User: The target is a killer toxin Kp4 domain-containing protein from Aspergillaceae.

Target sequence: MKSIAFLLLAVPLSLADNCRPNIQYCGYNLLKRGNYYAQINDALRDANQPTDETHVDQGLFWCTGGANGEITFISFCQSGCHDGGTGRSDWCN

Starting nanobody, numbered sequentially along the chain: QVQLQESGGGLVQAGGSLRLSCAVSGITIGNINLYWYRQAPGKQRELVAIIVDNGRTIYADSAKGRFTISRDNTKNTVYLQMDNLKPEDTAVYYCNAMRGPENYWGQGTQVTVSS

Co-folded model of the target and the binder:
Amino acid sequence: MKSIAFLLLAVPLSLADNCRPNIQYCGYNLLKRGNYYAQINDALRDANQPTDETHVDQGLFWCTGGANGEITFISFCQSGCHDGGTGRSDWCN
Amino acid sequence: QVQLQESGGGLVQAGGSLRLSCAVSGITIGNINLYWYRQAPGKQRELVAIIVDNGRTIYADSAKGRFTISRDNTKNTVYLQMDNLKPEDTAVYYCNAMRGPENYWGQGTQVTVSS
Repeated sequence: MKSIAFLLLAVPLSLADNCRPNIQYCGYNLLKRGNYYAQINDALRDANQPTDETHVDQGLFWCTGGANGEITFISFCQSGCHDGGTGRSDWCN
Repeated sequence: QVQLQESGGGLVQAGGSLRLSCAVSGITIGNINLYWYRQAPGKQRELVAIIVDNGRTIYADSAKGRFTISRDNTKNTVYLQMDNLKPEDTAVYYCNAMRGPENYWGQGTQVTVSS
């Protein structure tokens, strides 16, 4: 058993921070935020997109905000995906 | 400048249908992502549907199978066809257009579904 019981108040270290609902994210920003690699790959596959590193990083995803911070693929940013800053949506260049 | 104007809302009985329109002026809609959101009283605004610039559509779980987003590039208008309406669909419906950092919202149209 992990020592979580002793640190209930001191261990808010989440393995994944959920995306903010109704915000668009570059894949690389989702990866910084939490454990999104599997979800990004699933979203790309569901949209019949390649799952290589470029598509993972430079894809644009919409945060639906479900219980697990679910995302949906919007588009691949051929000219790169732009970080819109904290609290703002990202976009394709 | 850019304006989004929703219309087509109203009062409808459960099981009925409505078609919302969002007329867009000031930008061309054929190569941007377009969204329908809704907000019920006391709730956060939530996504209903997206039409991506390439024409692919995405739906919230609450809308799948009942709602259809579409667009008419010649009229510069995006639509939301809502079928089999339920009282839970009662909300103000907003259209939204994003073009890079530009984020435009309409004023909304009220949809009320009576039992």

All structures here are models, so every effect on binding is a prediction, not a measurement.

What does I50->R do to the nanobody?

Reply: It ranks far worse. In CDR2, I50 packs against target W62, while the arginine variant has no reliable pose. A long, charged side chain probably suits that aromatic surface less than a compact hydrophobic one.

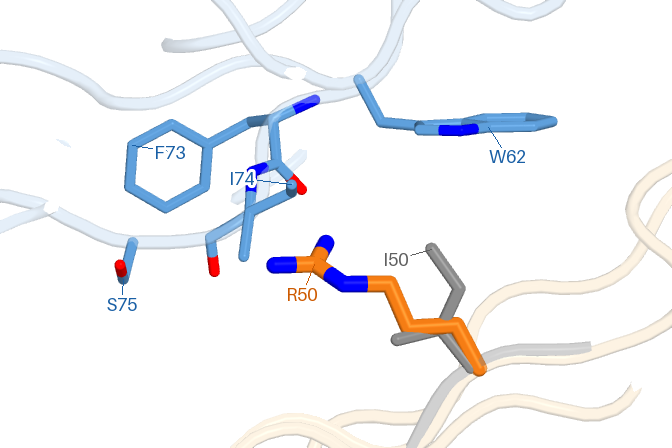
I50->R overlaid on the earlier pose near target W62 and I74, with the old side chain gray, the new one orange and target residues blue. These views use one predicted model apiece and draw its polar contacts as dashes; only those that persist from model to model count as bonds in the text.

User: And Y35->F + I50->R?

Reply: Predicted affinity falls sharply, and the docking is uncertain. In CDR1, Y35 lies against target Q24 and hydrogen-bonds to it, a bond phenylalanine cannot make. I50->R is already damaging alone, so this says little about Y35->F.

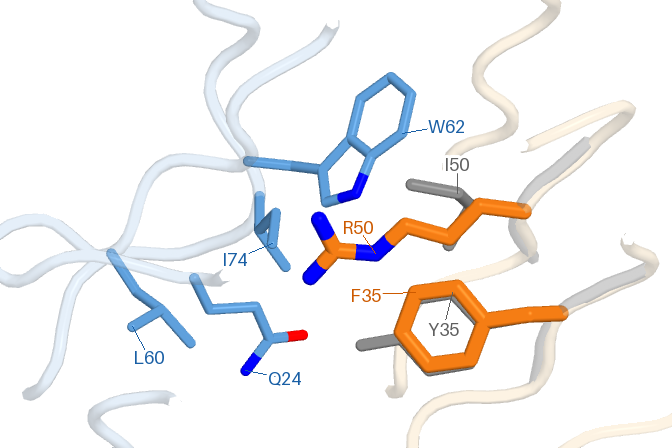
Y35->F + I50->R overlaid on the earlier pose, with target Q24, L60, W62 and I74.

User: What about R56->K?

Reply: It ranks worse. CDR2's R56 rests on target F73 and hydrogen-bonds to the backbone of F73 and I74; with lysine, no pose is dependable. The charge is preserved, which suggests that arginine's reach and multiple hydrogen-bond donors matter.

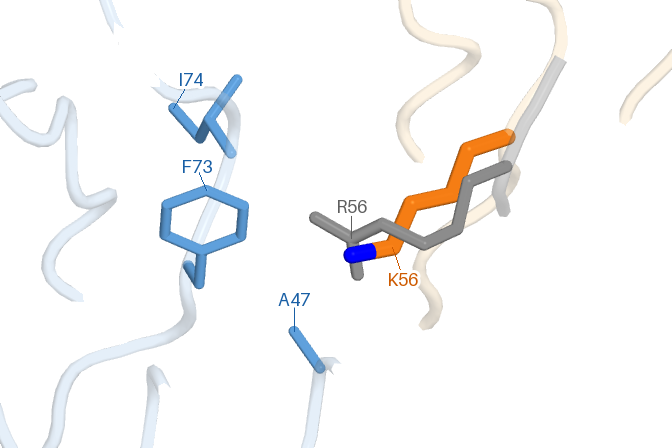
R56->K beside target F73 and I74.

User: How does I50->E + P101->M fare?

Reply: Far worse in the ranking, with no trustworthy pose. The pair replaces I50 on target W62 and CDR3's P101 on target W91. A charge at 50 may again be the trouble, but the two effects cannot be separated.

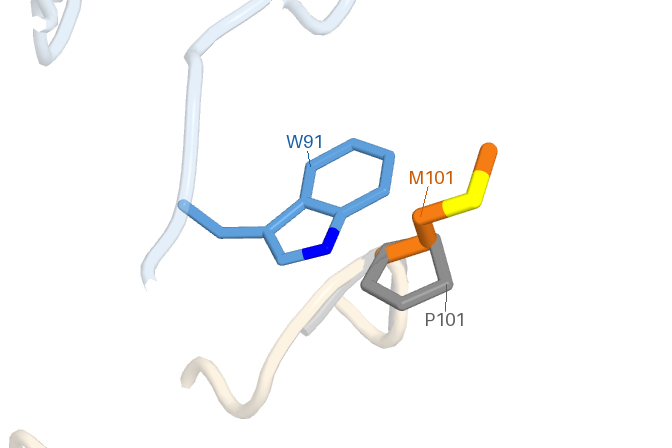
P101->M overlaid on the earlier pose beside target W91.

User: Y35->G + P101->V?

Reply: Predicted affinity decreases greatly, and the model cannot place the nanobody with confidence. Glycine removes the side chain that meets target Q24, while valine replaces the rigid proline against target W91. Either could contribute.

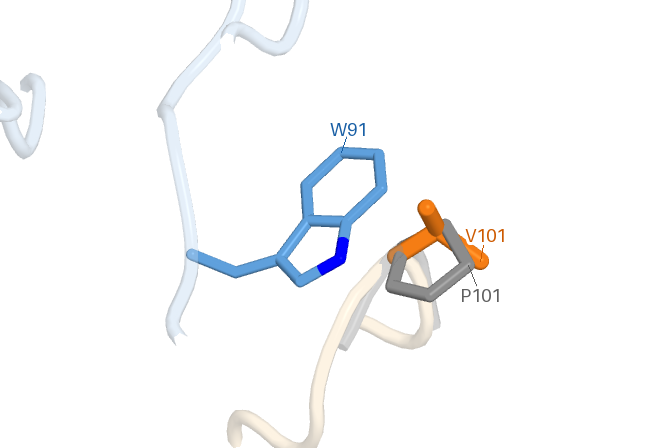
P101->V overlaid on the earlier pose beside target W91.

User: What happens with R99->G?

Reply: It ranks better and becomes the current lead. Neither residue at this CDR3 position makes a lasting target contact, so contacts do not explain the gain. Glycine may let the loop settle differently.

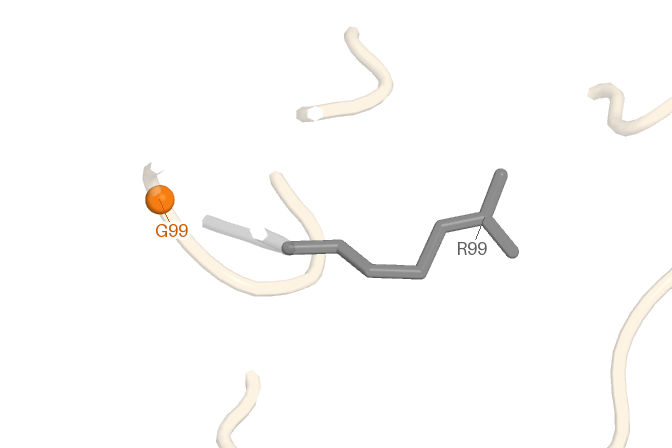
R99->G, with no target residue close enough to draw.

User: On that lead, what about I58->F + G100->W?

Reply: The variant ranks far worse and has no reliable pose. CDR2's I58 nestles against target W62, T72 and I74, while CDR3's G100 only grazes target W91. Both replacements are bulkier, so crowding is plausible at either site.

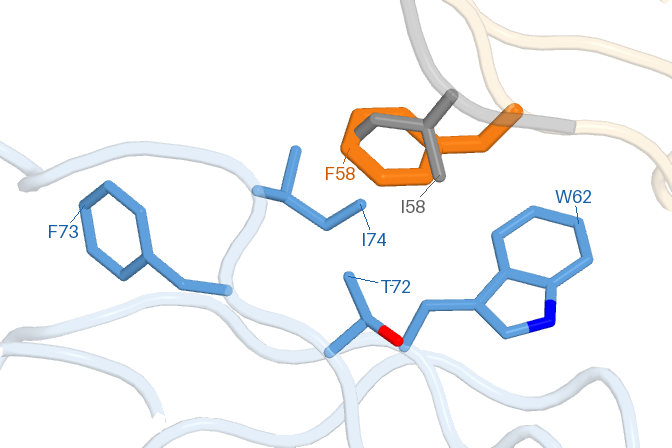
I58->F among target W62, T72, F73 and I74.

User: And N33->H + G99->F?

Reply: Predicted affinity decreases. CDR1's N33 brushes target L60, I74 and S75, and histidine brushes only the last two. Position 99 still makes no stable contact. These small differences hardly explain the result, though losing glycine may matter.

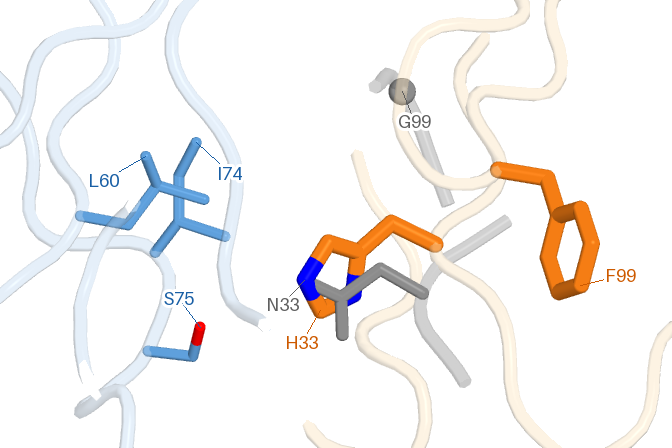
N33->H + G99->F, with target L60, I74 and S75.

User: What does Y35->S do?

Reply: It ranks worse. Serine loses tyrosine's hydrogen bond and packing with target Q24 and only skims target W62, so it may be too short. The nanobody's Y37 gains packing on target N22, but its I50 and I58 lose theirs on target I74.

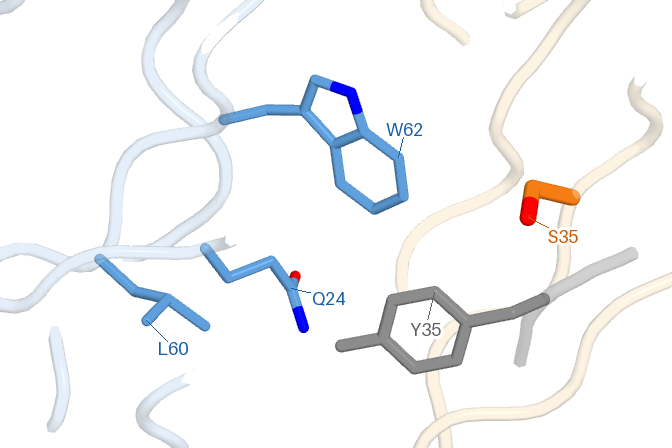
Y35->S near target Q24, L60 and W62.

User: How about Y35->N + M98->L?

Reply: Predicted affinity increases, making this the current lead, with G99 retained. Asparagine keeps the hydrogen bond to target Q24, and CDR3's L98 packs against that residue, where methionine had no consistent contact. The nanobody also gains L47 packing on target N22 and a G100 backbone hydrogen bond to target W91. The new residues seem to share tyrosine's two jobs, though neither can be credited alone.

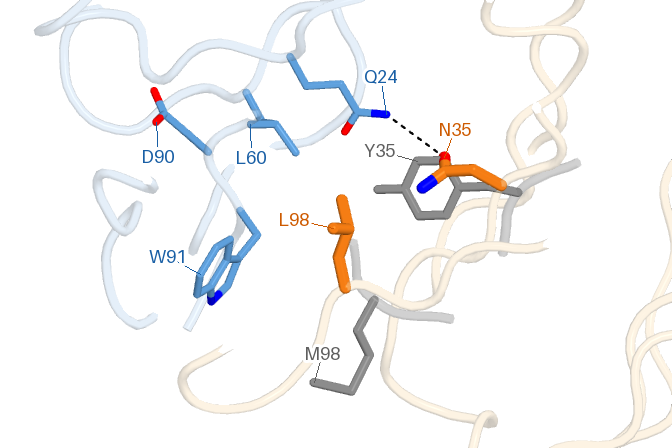
Y35->N + M98->L with target Q24, L60, D90 and W91.

User: R56->I + Y59->L?

Reply: This ranks far below the current lead, without a convincing pose. Isoleucine's side chain cannot replace arginine's hydrogen bond to the target I74 backbone. CDR2's Y59 has only a glancing contact with target W62, so position 56 is the likelier cause.

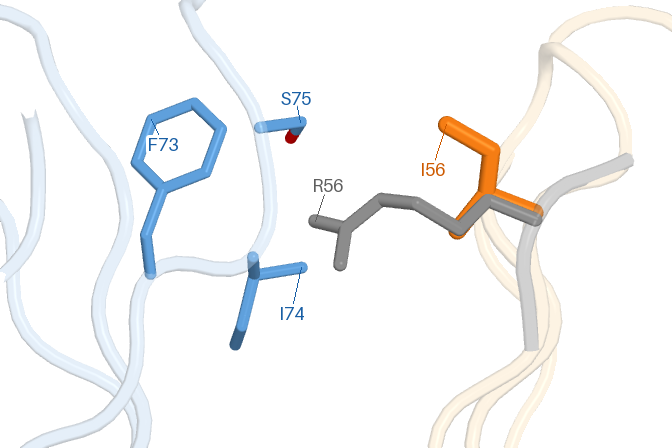
R56->I overlaid on the earlier pose near target F73, I74 and S75.

User: What about N35->Y + E102->D?

Reply: It ranks worse. Tyrosine still hydrogen-bonds to target Q24 and adds packing on target W62, but the L47 and G100 contacts just gained disappear. In CDR3, D102 loses glutamate's faint touch on target W91. The larger ring may shift the fit, although two things change at once.

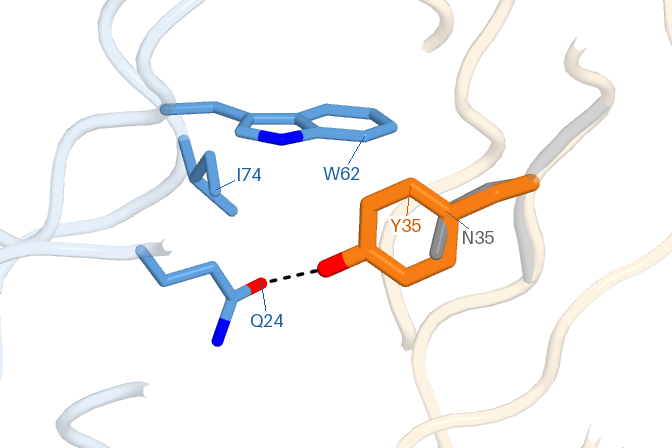
N35->Y with target Q24, W62 and I74, the old binder overlaid on the new pose.

User: And R56->Y?

Reply: Predicted affinity drops steeply, and the pose becomes uncertain. Tyrosine can donate a hydrogen bond, but its stiff ring probably cannot reproduce arginine's approach to the target I74 backbone.

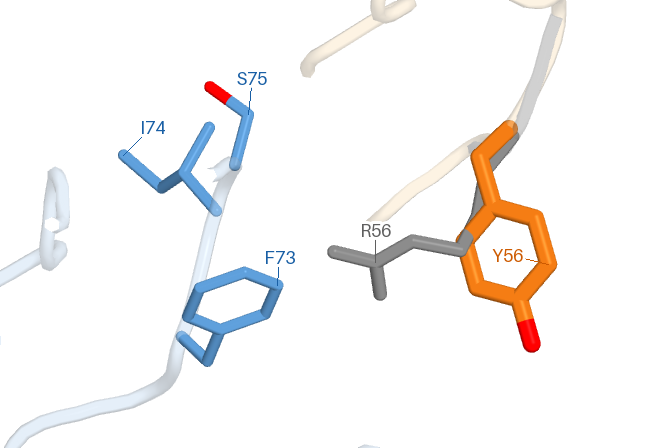
R56->Y overlaid on the earlier pose near target F73, I74 and S75.

User: How does L34->M + E102->D do?

Reply: It ranks better, and both mutations enter the current lead. Where E102 merely grazed target W91, D102 forms a salt bridge with target R88. CDR1 position 34 has no sustained target contact before or after. The bridge is a plausible cause, but it was absent when D102 accompanied Y35 and L34, so it appears to depend on context.

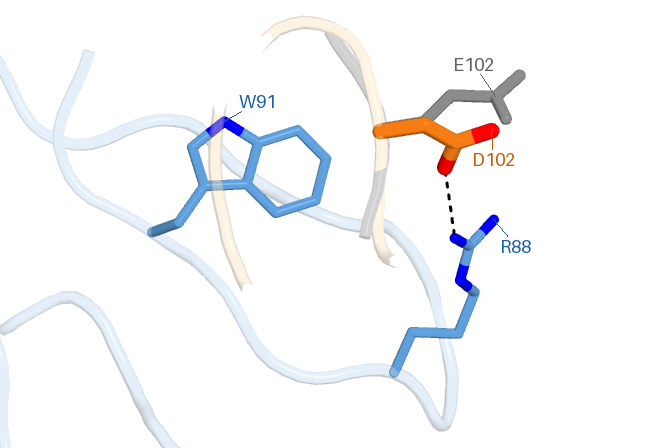
E102->D near target R88 and W91.

User: N35->F + G100->W?

Reply: Predicted affinity decreases. Phenylalanine trades the hydrogen bond to target Q24 for packing. W100 and P101 now pack on target W91, V52 packs on target I74, and N33 hydrogen-bonds to target S75. However, Y37 and L47 lose their hydrogen bonds to target N22, and L98 leaves target Q24. The added contacts apparently fail to offset those losses.

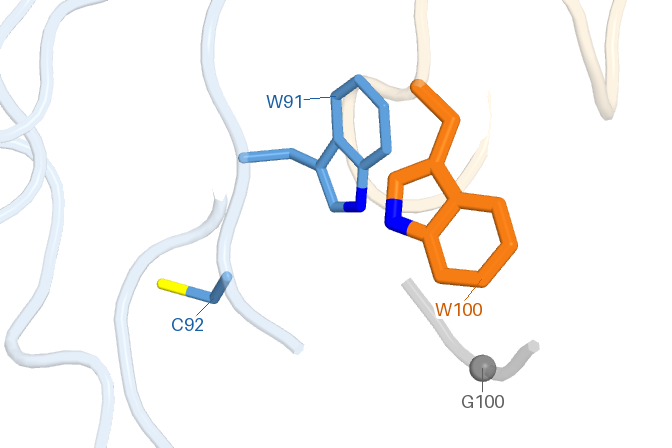
G100->W beside target W91 and C92, the old binder overlaid on the new pose.

User: What does I58->P do?

Reply: It ranks worse. Isoleucine spans target W62 and I74, whereas proline keeps only W62, even as the nanobody's V52 picks up I74 and its L47 packs on target Q24. Proline likely covers this patch less well and may strain the backbone.

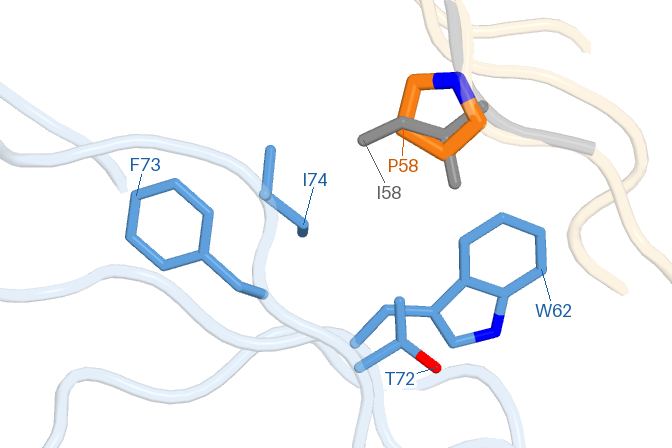
I58->P among target W62, T72, F73 and I74.

User: And R56->N + D102->M?

Reply: The variant ranks far worse. N56 makes no lasting contact, giving up the hydrogen bonds to the target F73 and I74 backbone. M102 loses the salt bridge to target R88 and only brushes target W91. Both losses probably count, in unknown shares.

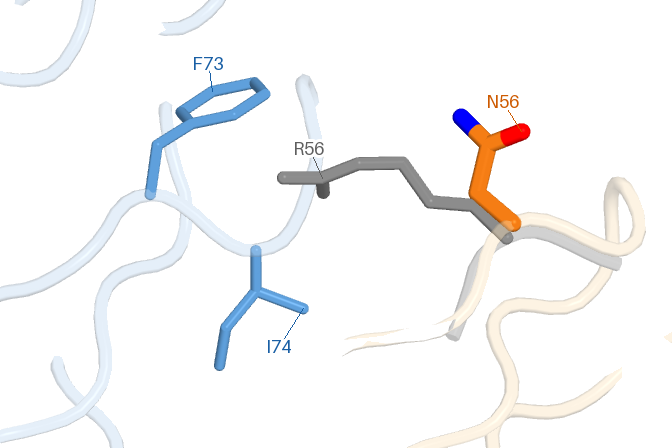
R56->N near target F73 and I74.

User: Which design ranks best overall, and what does this target want?

Reply: The best carries L34->M + Y35->N + M98->L + R99->G + E102->D. It ranks far better than the start, with a confidently modeled interface.

Its sequence: QVQLQESGGGLVQAGGSLRLSCAVSGITIGNINMNWYRQAPGKQRELVAIIVDNGRTIYADSAKGRFTISRDNTKNTVYLQMDNLKPEDTAVYYCNALGGPDNYWGQGTQVTVSS

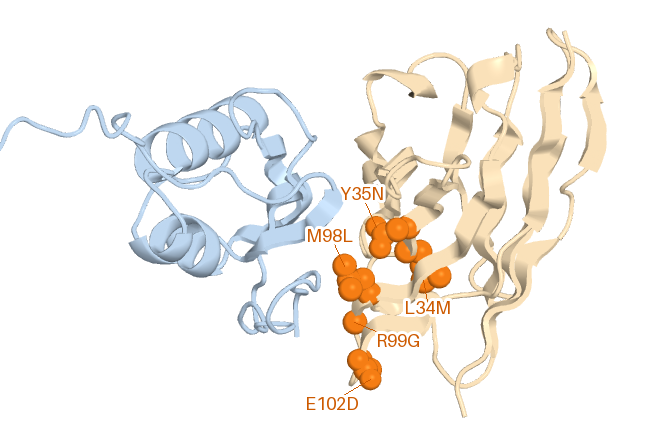
The final complex, with the target pale blue, the binder pale orange and side chains that differ from the start as orange spheres.

The predictions favor nonpolar side chains over the target's W62 and I74, supplied by the nanobody's L47, I50, I58 and A60. Beside that patch, they favor arginine at 56, hydrogen-bonding to the target F73 and I74 backbone. Framework residues Y37, R45 and L47 hold target N22 through hydrogen bonds involving backbone atoms.

At target Q24, the favored combination is a compact hydrogen-bonding asparagine at 35 with leucine at 98, which also packs on target S89 and W91. Glycine is preferred at 99, and aspartate at 102 can pair with target R88.

The predictions argue against charge at 50, any tested replacement of R56, serine at 35 and proline at 58. Aromatic additions at 58, 99 and 100 also fare poorly, though each appears only alongside another mutation.